# Minibinder mutations against a Vibrio Knr4/Smi1-like domain-containing protein

Target sequence: MVELVYPEKEINISEYNEFERLFVRDLPLSFRKQYLRINGGMAGEEDLENGLWGLPIGGFESIKYGAVPIERLIEDIGDIVDHDEVLVFKKWEYVPFAHDQGGNIIFVSLKDSNYDQVCIYAMDGSNIHFTKYNFGSFIDKLYALR

Starting binder sequence: GEPSKEELDKYAEKAKEKAKEILKDYSDFFSEDDLDRARVFYRYKKKTNSVSIKLFLMKPGKYWLKIEYEVDLSKGEPEFKLKYVRLKINKN

Here is the predicted structure of the unmutated complex.
């Protein structure tokens, strides 16, 4: 299990269910498990310095609490389009749950075609990278290098 | 030593206040009100007893602005140093 520092206030099941209702469908069970355990947080200096994280992430976004929780971040991002301005994800069809050290958005798809697929939205060119991970395996990969 | 979460949040708010001066040079892209929605990333550095605070302002698909402050905790009062300002304009 990845060790995050400076998480936001814990959320309870009722708060999680309220958050989940904002989206077009139920969120992955692995996402629920992670966020009920720890609400966001940053990569620790030791983990980054020693290369102990298996993926190049900077931290996890929070639900409800914090300056820019996931639901506010979605409002700021809006619809995700590709480099040709073609709509790929409507608002609430994705969950931006983490960022890399450059601030790119790491999100999970809620679309039927690629449900639970982890993707990266590159902020510098509207590029979308579709990774081989789902949320659960993304978390497991982080943990595997400890 | 390592700050509490509450202290880090206070440093982040102070960094946002200082960043208002920076935004005068970027007024074509962002206003001071955008700082209320800045994404904040912070990391304590034990070796130097300092905190890196990164502020990200974004217009997704268009451009972003990164501002980094280093908060030196080694001298009693926190001392803020501007380390980095970078505007990136999307190529599309």
């Amino acid at each position: 299990m990845v060790e995050l520092v400076y998480p936001e206030k814990e959320i309870n099941i009722s708060e999680y269910n309220e958050f989940e209702r904002l989206f077009v469908r139920d969120l992955p069970l692995s996402f629920r498990k992670q966020y009920l355990r720890i609400n966001g947080g940053m990569a620790g200096e030791e983990d980054l310095e020693n290369g102990l994280w298996g993926l190049p992430i900077g931290g996890f976004e929070s639900i409800k609490y914090g300056a820019v929780p996931i639901e506010r971040l979605i409002e700021d991002i809006g619809d995700i389009v590709d480099h040709d301005e073609v709509l790929v994800f409507k608002k609430w069809e994705y969950v931006p749950f983490a960022h890399d050290q450059g601030g790119n958005i790491i999100f999970v798809s809620l679309k039927d075609s690629n449900y639970d697929q982890v993707c990266i939205y590159a902020m510098d060119g509207s590029n979308i990278h579709f990774t081989k991970y789902n949320f659960g395996s993304f978390i497991d990969k982080l943990y595997a290098l400890r | 030593g390592e700050p509490s979460k509450e202290e880090l949040d206070k440093y982040a708010e102070k960094a946002k206040e200082k960043a208002k001066e920076i935004l005068k040079d970027y007024s074509d892209f962002f206003s001071e009100d955008d700082l209320d929605r800045a994404r904040v990333f912070y990391r304590y550095k034990k070796k130097t007893n300092s905190v890196s605070i990164k502020l990200f302002l974004m217009k997704p698909g268009k451009y972003w602005l990164k501002i980094e402050y280093e908060v030196d905790l080694s001298k009693g009062e926190p001392e803020f140093k501007l380390k980095y300002v970078r505007l990136k304009i999307n190529k599309n």

All structures and binding outcomes described here were computed, not measured.

## Round 1: L8M

L8M, in the binder's first helix, ranked better than the starting design. Leucine and methionine both lay against target Tyr6, but binder Pro3 now also made a backbone hydrogen bond to that tyrosine. The flexible methionine may have let this end of the binder settle more closely. The mutant became the incumbent, the best design so far and the basis for further mutations.

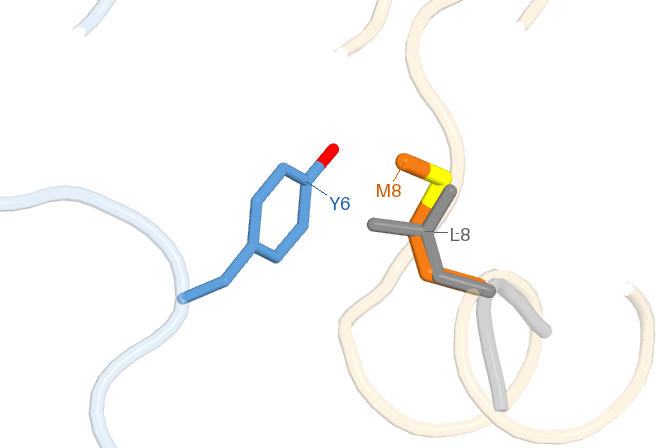
L8M beside target Tyr6, with the old side chain in gray, the new one in orange and target residues in blue. These views use one predicted model apiece and draw its polar contacts as dashes; the text goes by what most predictions agree on, which may be fewer bonds.

## Round 2: P60L

The loop mutation P60L ranked lower than the incumbent and was dropped. Proline had rested on target Ile77, and leucine reached target Tyr121 and Met123 as well. The wider contact did not explain the result; possibly the loop depended on proline's rigidity.

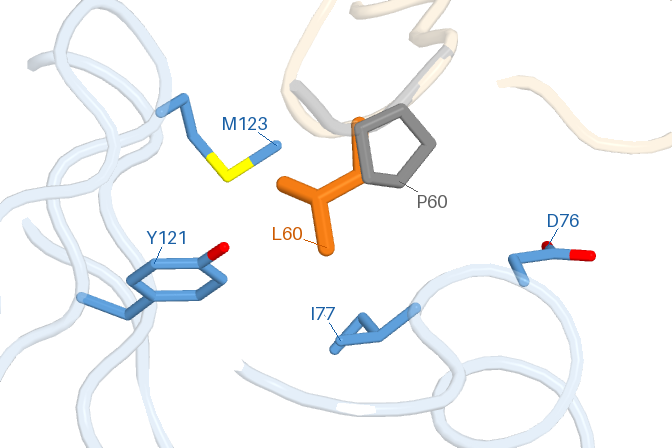
P60L with target Asp76, Ile77, Tyr121 and Met123.

## Round 3: A38I

A38I, in the loop before the first strand, was predicted to be deleterious and was not kept. Isoleucine, like alanine, only grazed target Val68. Nearby contacts shifted, with binder Phe41 losing target Gly103, so the branched side chain may have disturbed the strand without adding useful packing.

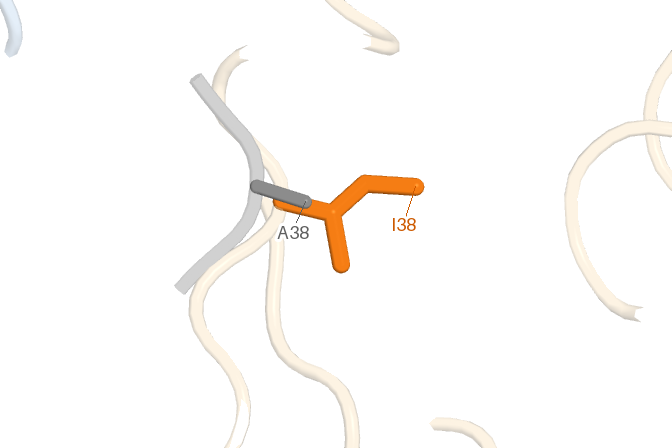
A38I, with no target residue close enough to be drawn.

## Round 4: K16D

With K16D in the first helix, the design ranked worse, and the incumbent stood. Lysine had brushed target Ala67, whereas aspartate found no lasting partner. So small a contact explained little, but aspartate is a poor helix former and adds negative charge near an acidic target.

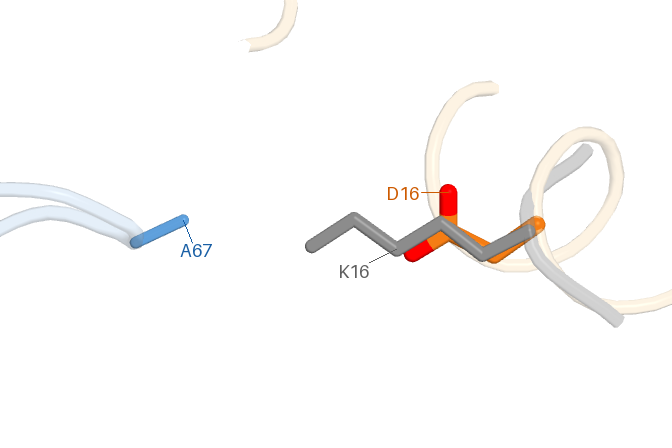
K16D near target Ala67.

## Round 5: R37W, F41S and Y42M

Together, R37W, F41S and Y42M ranked far lower and were discarded. In the second helix, Trp37 lay along target Arg72, Glu75 and Asp76, but gave up arginine's salt bridge to Asp76 and hydrogen bond to the Arg72 backbone. On the first strand, Ser41 hydrogen-bonded to target His99 while losing phenylalanine's contact with target Gly103. The methionine replacing binder Tyr42 lost target Tyr6. This round alone could not apportion the blame.

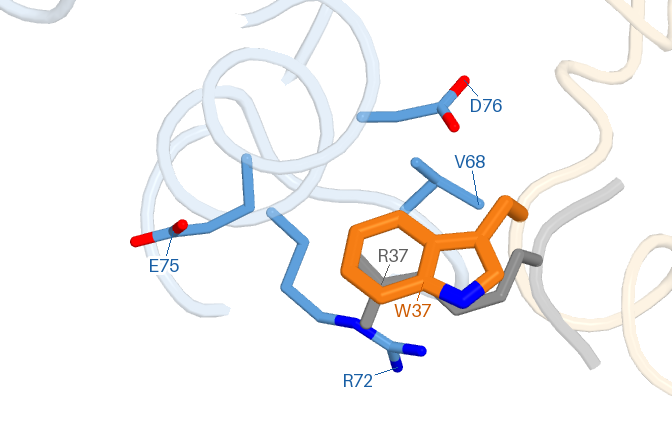
R37W with target Val68, Arg72, Glu75 and Asp76.

## Round 6: F41S

On its own, F41S was predicted to stabilize the complex, and it joined the incumbent. Phenylalanine had covered target His99 and Gly103; serine stayed against His99 and added a hydrogen bond to it. Binder Tyr42 also gained contact with target Met42, and binder Lys54 hydrogen-bonded to target Gln101. A small polar residue apparently let the sheet sit closer. The loss in round 5 therefore probably came from R37W, Y42M or the combination.

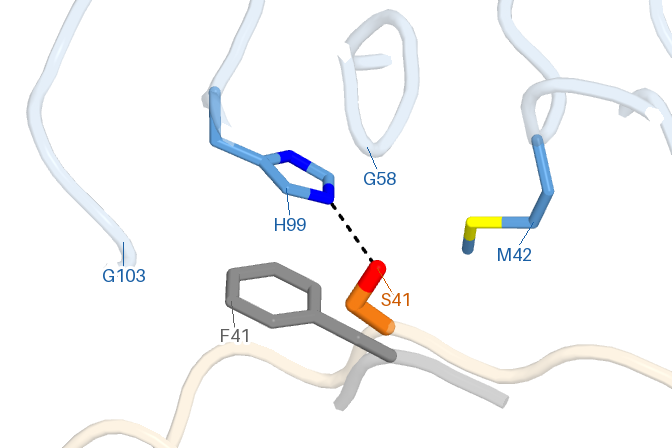
F41S with target Met42, Gly58, His99 and Gly103.

## Round 7: Y44A

Y44A, on the first strand, was predicted to be neutral and was not adopted. Both residues had only marginal contact with target Tyr6 and Glu45, suggesting that the ring contributed little. Hydrogen bonds from binder Glu2 to target Tyr6 and binder Asn90 to target Ser126 disappeared without evident cost.

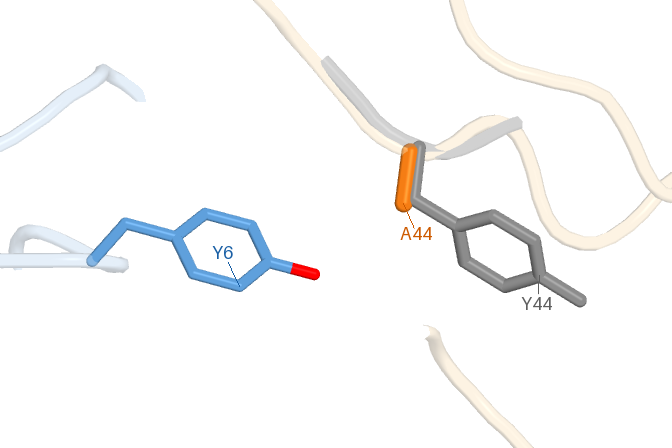
Y44A near target Tyr6.

## Round 8: R37M

R37M ranked worse, so arginine stayed in the second helix. Methionine preserved the contacts with target Arg72 and Asp76 but could not form the salt bridge to Asp76. That charge pair seemed to outweigh any repulsion from target Arg72, consistent with its loss in round 5.

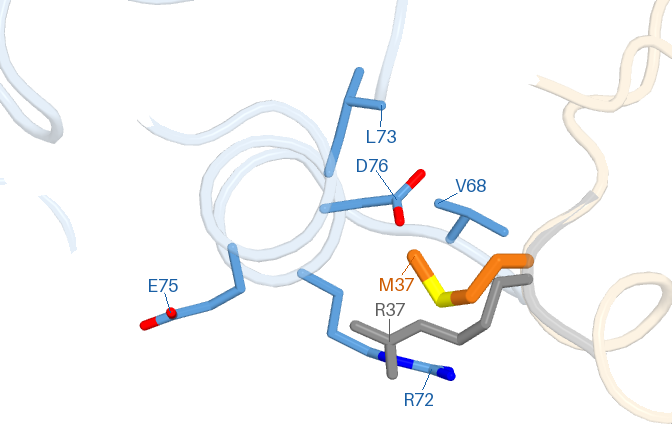
R37M with target Val68, Arg72, Leu73, Glu75 and Asp76.

## Round 9: Y42A, R43A and K46Y

The combination of Y42A, R43A and K46Y was predicted to destabilize the complex strongly and was set aside. On the first strand, Ala42 lost tyrosine's packing against target Tyr6 and Met42, and Ala43 no longer reached target Leu48. In the following loop, Tyr46 lost lysine's faint contact with target Glu45. Binder Ser41 also lost its hydrogen bond to target His99. Stripping the strand plausibly loosened the interface, though no mutation was isolated.

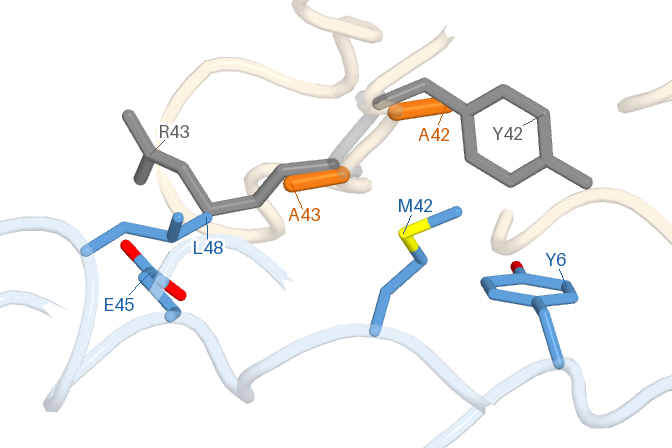
Y42A and R43A with target Tyr6, Met42, Glu45 and Leu48.

## Round 10: G61I

Introducing G61I into the loop after the second strand gave a lower-ranking design, which was dropped. Glycine had skimmed target Tyr121 and Ser126, while isoleucine pressed against target Tyr121 and Met123. As at position 60, more contact did not help, perhaps because the turn needed backbone angles that suit glycine.

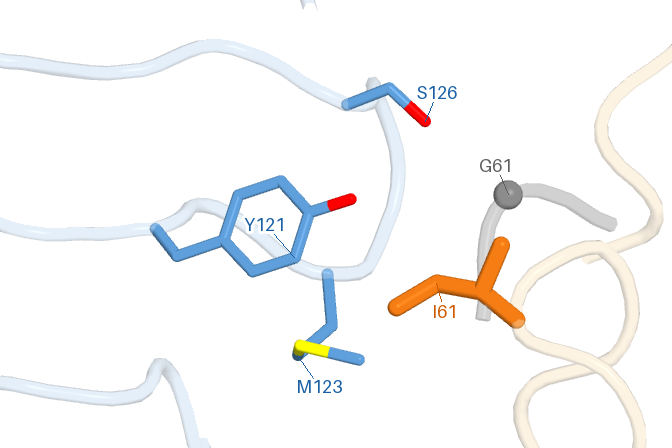
G61I with target Tyr121, Met123 and Ser126.

## Round 11: F56Q

F56Q, on the second strand, ranked far worse and was rejected. Phenylalanine had lain across target Gly102 and Gly103, but glutamine touched only Gly103. Binder Ser41 lost target His99, and binder Lys54 lost its hydrogen bond to the target Gln101 backbone. Glycines leave their backbone exposed, and a flat nonpolar ring probably covered it better than a flexible amide.

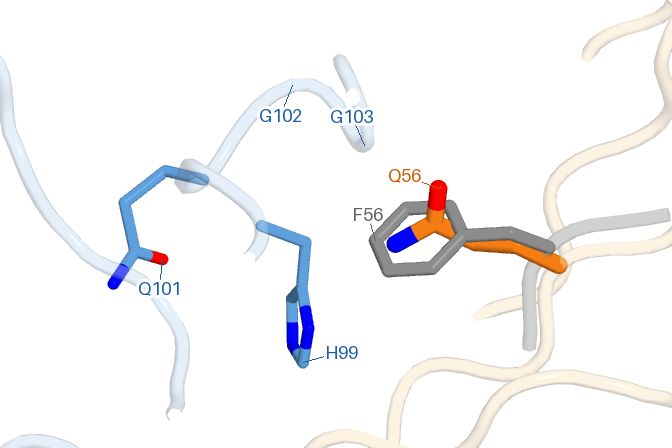
F56Q with target His99, Gln101, Gly102 and Gly103.

## Round 12: F56H

At the same position, F56H was predicted to be deleterious, and phenylalanine remained. Histidine also kept target Gly103 but lost Gly102, and the same Ser41 and Lys54 hydrogen bonds disappeared from the binder. The penalty was milder than with glutamine, suggesting that a smaller, more polar ring was a partial substitute.

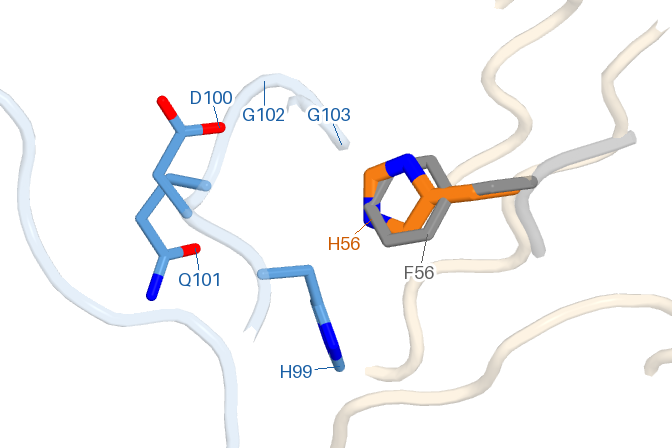
F56H with target His99, Asp100, Gln101, Gly102 and Gly103.

## Round 13: K5W

K5W, in the first helix, ranked far lower and was abandoned. Lysine had run along target Tyr6, Pro7 and Glu8, forming a salt bridge with Glu8. The mutant could not be placed reliably on the target, so its contacts were unknown. Lost charge, added bulk or both could have been responsible.

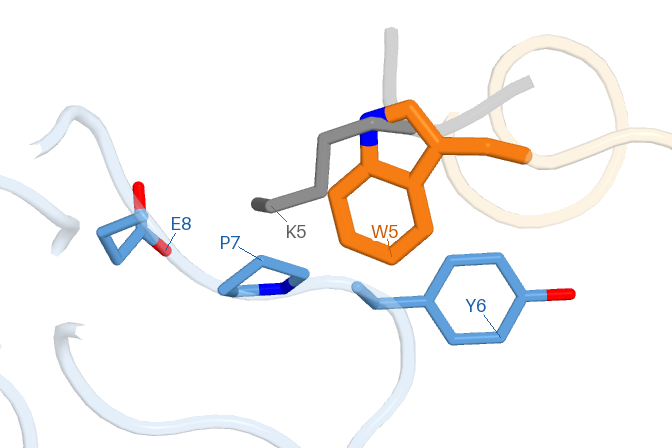
K5W with target Tyr6, Pro7 and Glu8.

## Round 14: W64F, K66M and K88I

W64F, K66M and K88I were jointly predicted to be beneficial, and all three entered the incumbent. On the third strand, Phe64 kept tryptophan's contact with target Met123 and added target Gly103, while Met66 gave up lysine's hydrogen bond to the target Gln101 backbone. On the fourth strand, Ile88 still lay against target Asp124, without lysine's salt bridge. Binder Pro60 gained contact with target Tyr121. Closer nonpolar packing may have outweighed the lost polar bonds, but no single mutation could be credited.

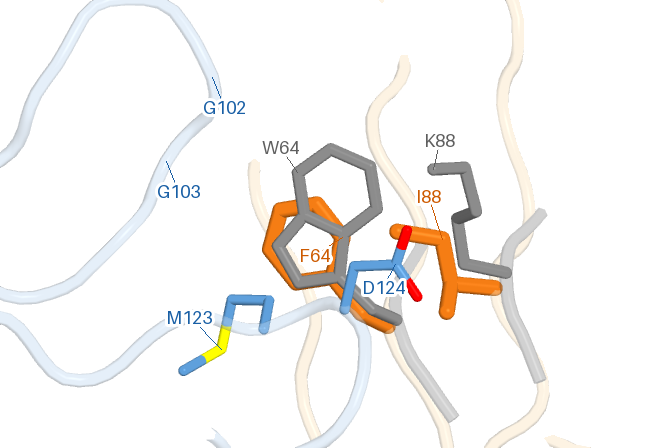
W64F and K88I with target Gly102, Gly103, Met123 and Asp124.

## Round 15: R43V

R43V, on the first strand, left the ranking about the same and was not carried forward. Valine retained arginine's packing against target Glu45 and Leu48 and added target Gly44, but lost the hydrogen bond to target Gln101. The position apparently did not require a charge so long as the packing survived.

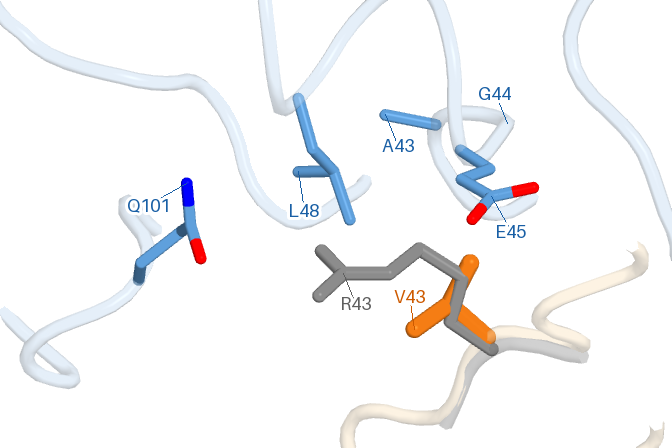
R43V with target Ala43, Gly44, Glu45, Leu48 and Gln101.

## Round 16: N92G

At the binder's C-terminus, N92G was predicted to be neutral, leaving the incumbent in place. Asparagine had only a glancing contact with target Glu85, and glycine had no persistent one, as might be expected of a peripheral position.

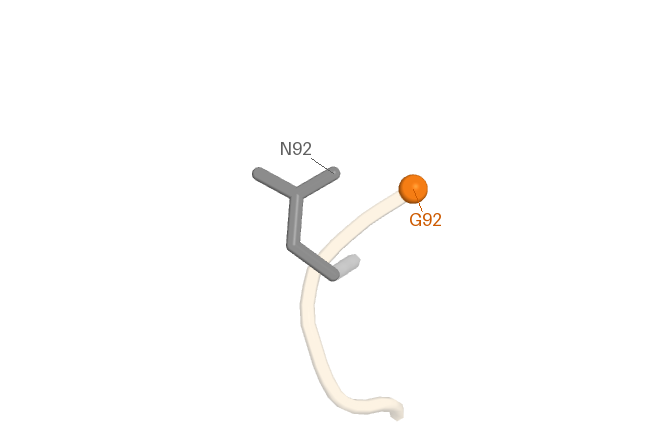
N92G, with the old binder laid onto the new pose and no target residue close enough to be drawn.

## Round 17: S41T

S41T, on the first strand, ranked worse, and serine was retained. Threonine kept the hydrogen bond to target His99 but no longer nestled against it. Its extra methyl group may have hindered close approach, which would also fit serine's advantage over phenylalanine.

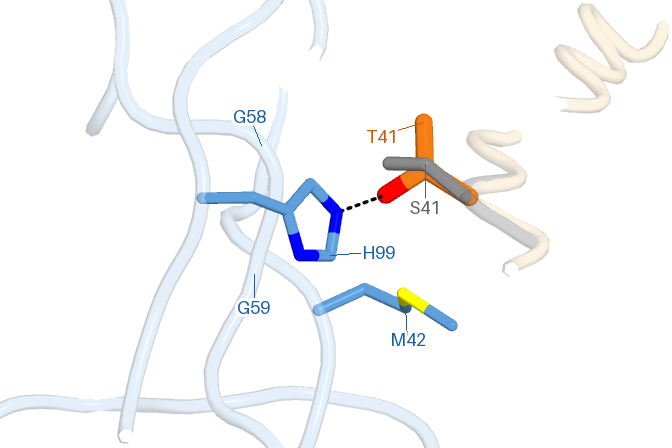
S41T with target Met42, Gly58, Gly59 and His99.

## The final design and what the target favors

The best design came from round 14 and carried L8M, F41S, W64F, K66M and K88I. It ranked far better than the start, and its interface was predicted with confidence.

Final binder sequence: GEPSKEEMDKYAEKAKEKAKEILKDYSDFFSEDDLDRARVSYRYKKKTNSVSIKLFLMKPGKYFLMIEYEVDLSKGEPEFKLKYVRLIINKN

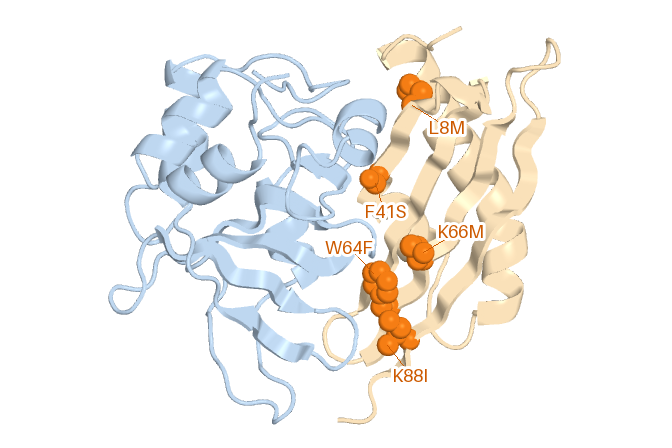
The final complex, with the target in pale blue, the binder in pale orange and side chains that differ from the start as orange spheres.

The predictions favored a close fit against target His99 to Gly103: a small hydroxyl-bearing serine at binder position 41 and a flat, nonpolar phenylalanine at 56, with binder Lys54 hydrogen-bonding to target Gln101. Alongside, binder Met58, Pro60 and Phe64 covered the hydrophobic patch of target Ile77, Ile105, Tyr121 and Met123. Phe64, Met66 and Ile88 were supported only as a set.

Around target Tyr6, the models favored methionine at binder position 8 and retained Tyr42, although that tyrosine was never tested alone. They also favored positive side chains facing acidic ones, with binder Lys5 at target Glu8 and binder Arg37 at target Asp76. Binder position 43 accepted arginine or valine against target Leu48, and positions 44 and 92 tolerated smaller residues.

The predictions argued against removing the Lys5 or Arg37 salt bridge, making position 56 polar, enlarging Ser41, placing aspartate at 16, or putting bulky aliphatic residues at loop positions 38, 60 and 61, even where they added contact with the target.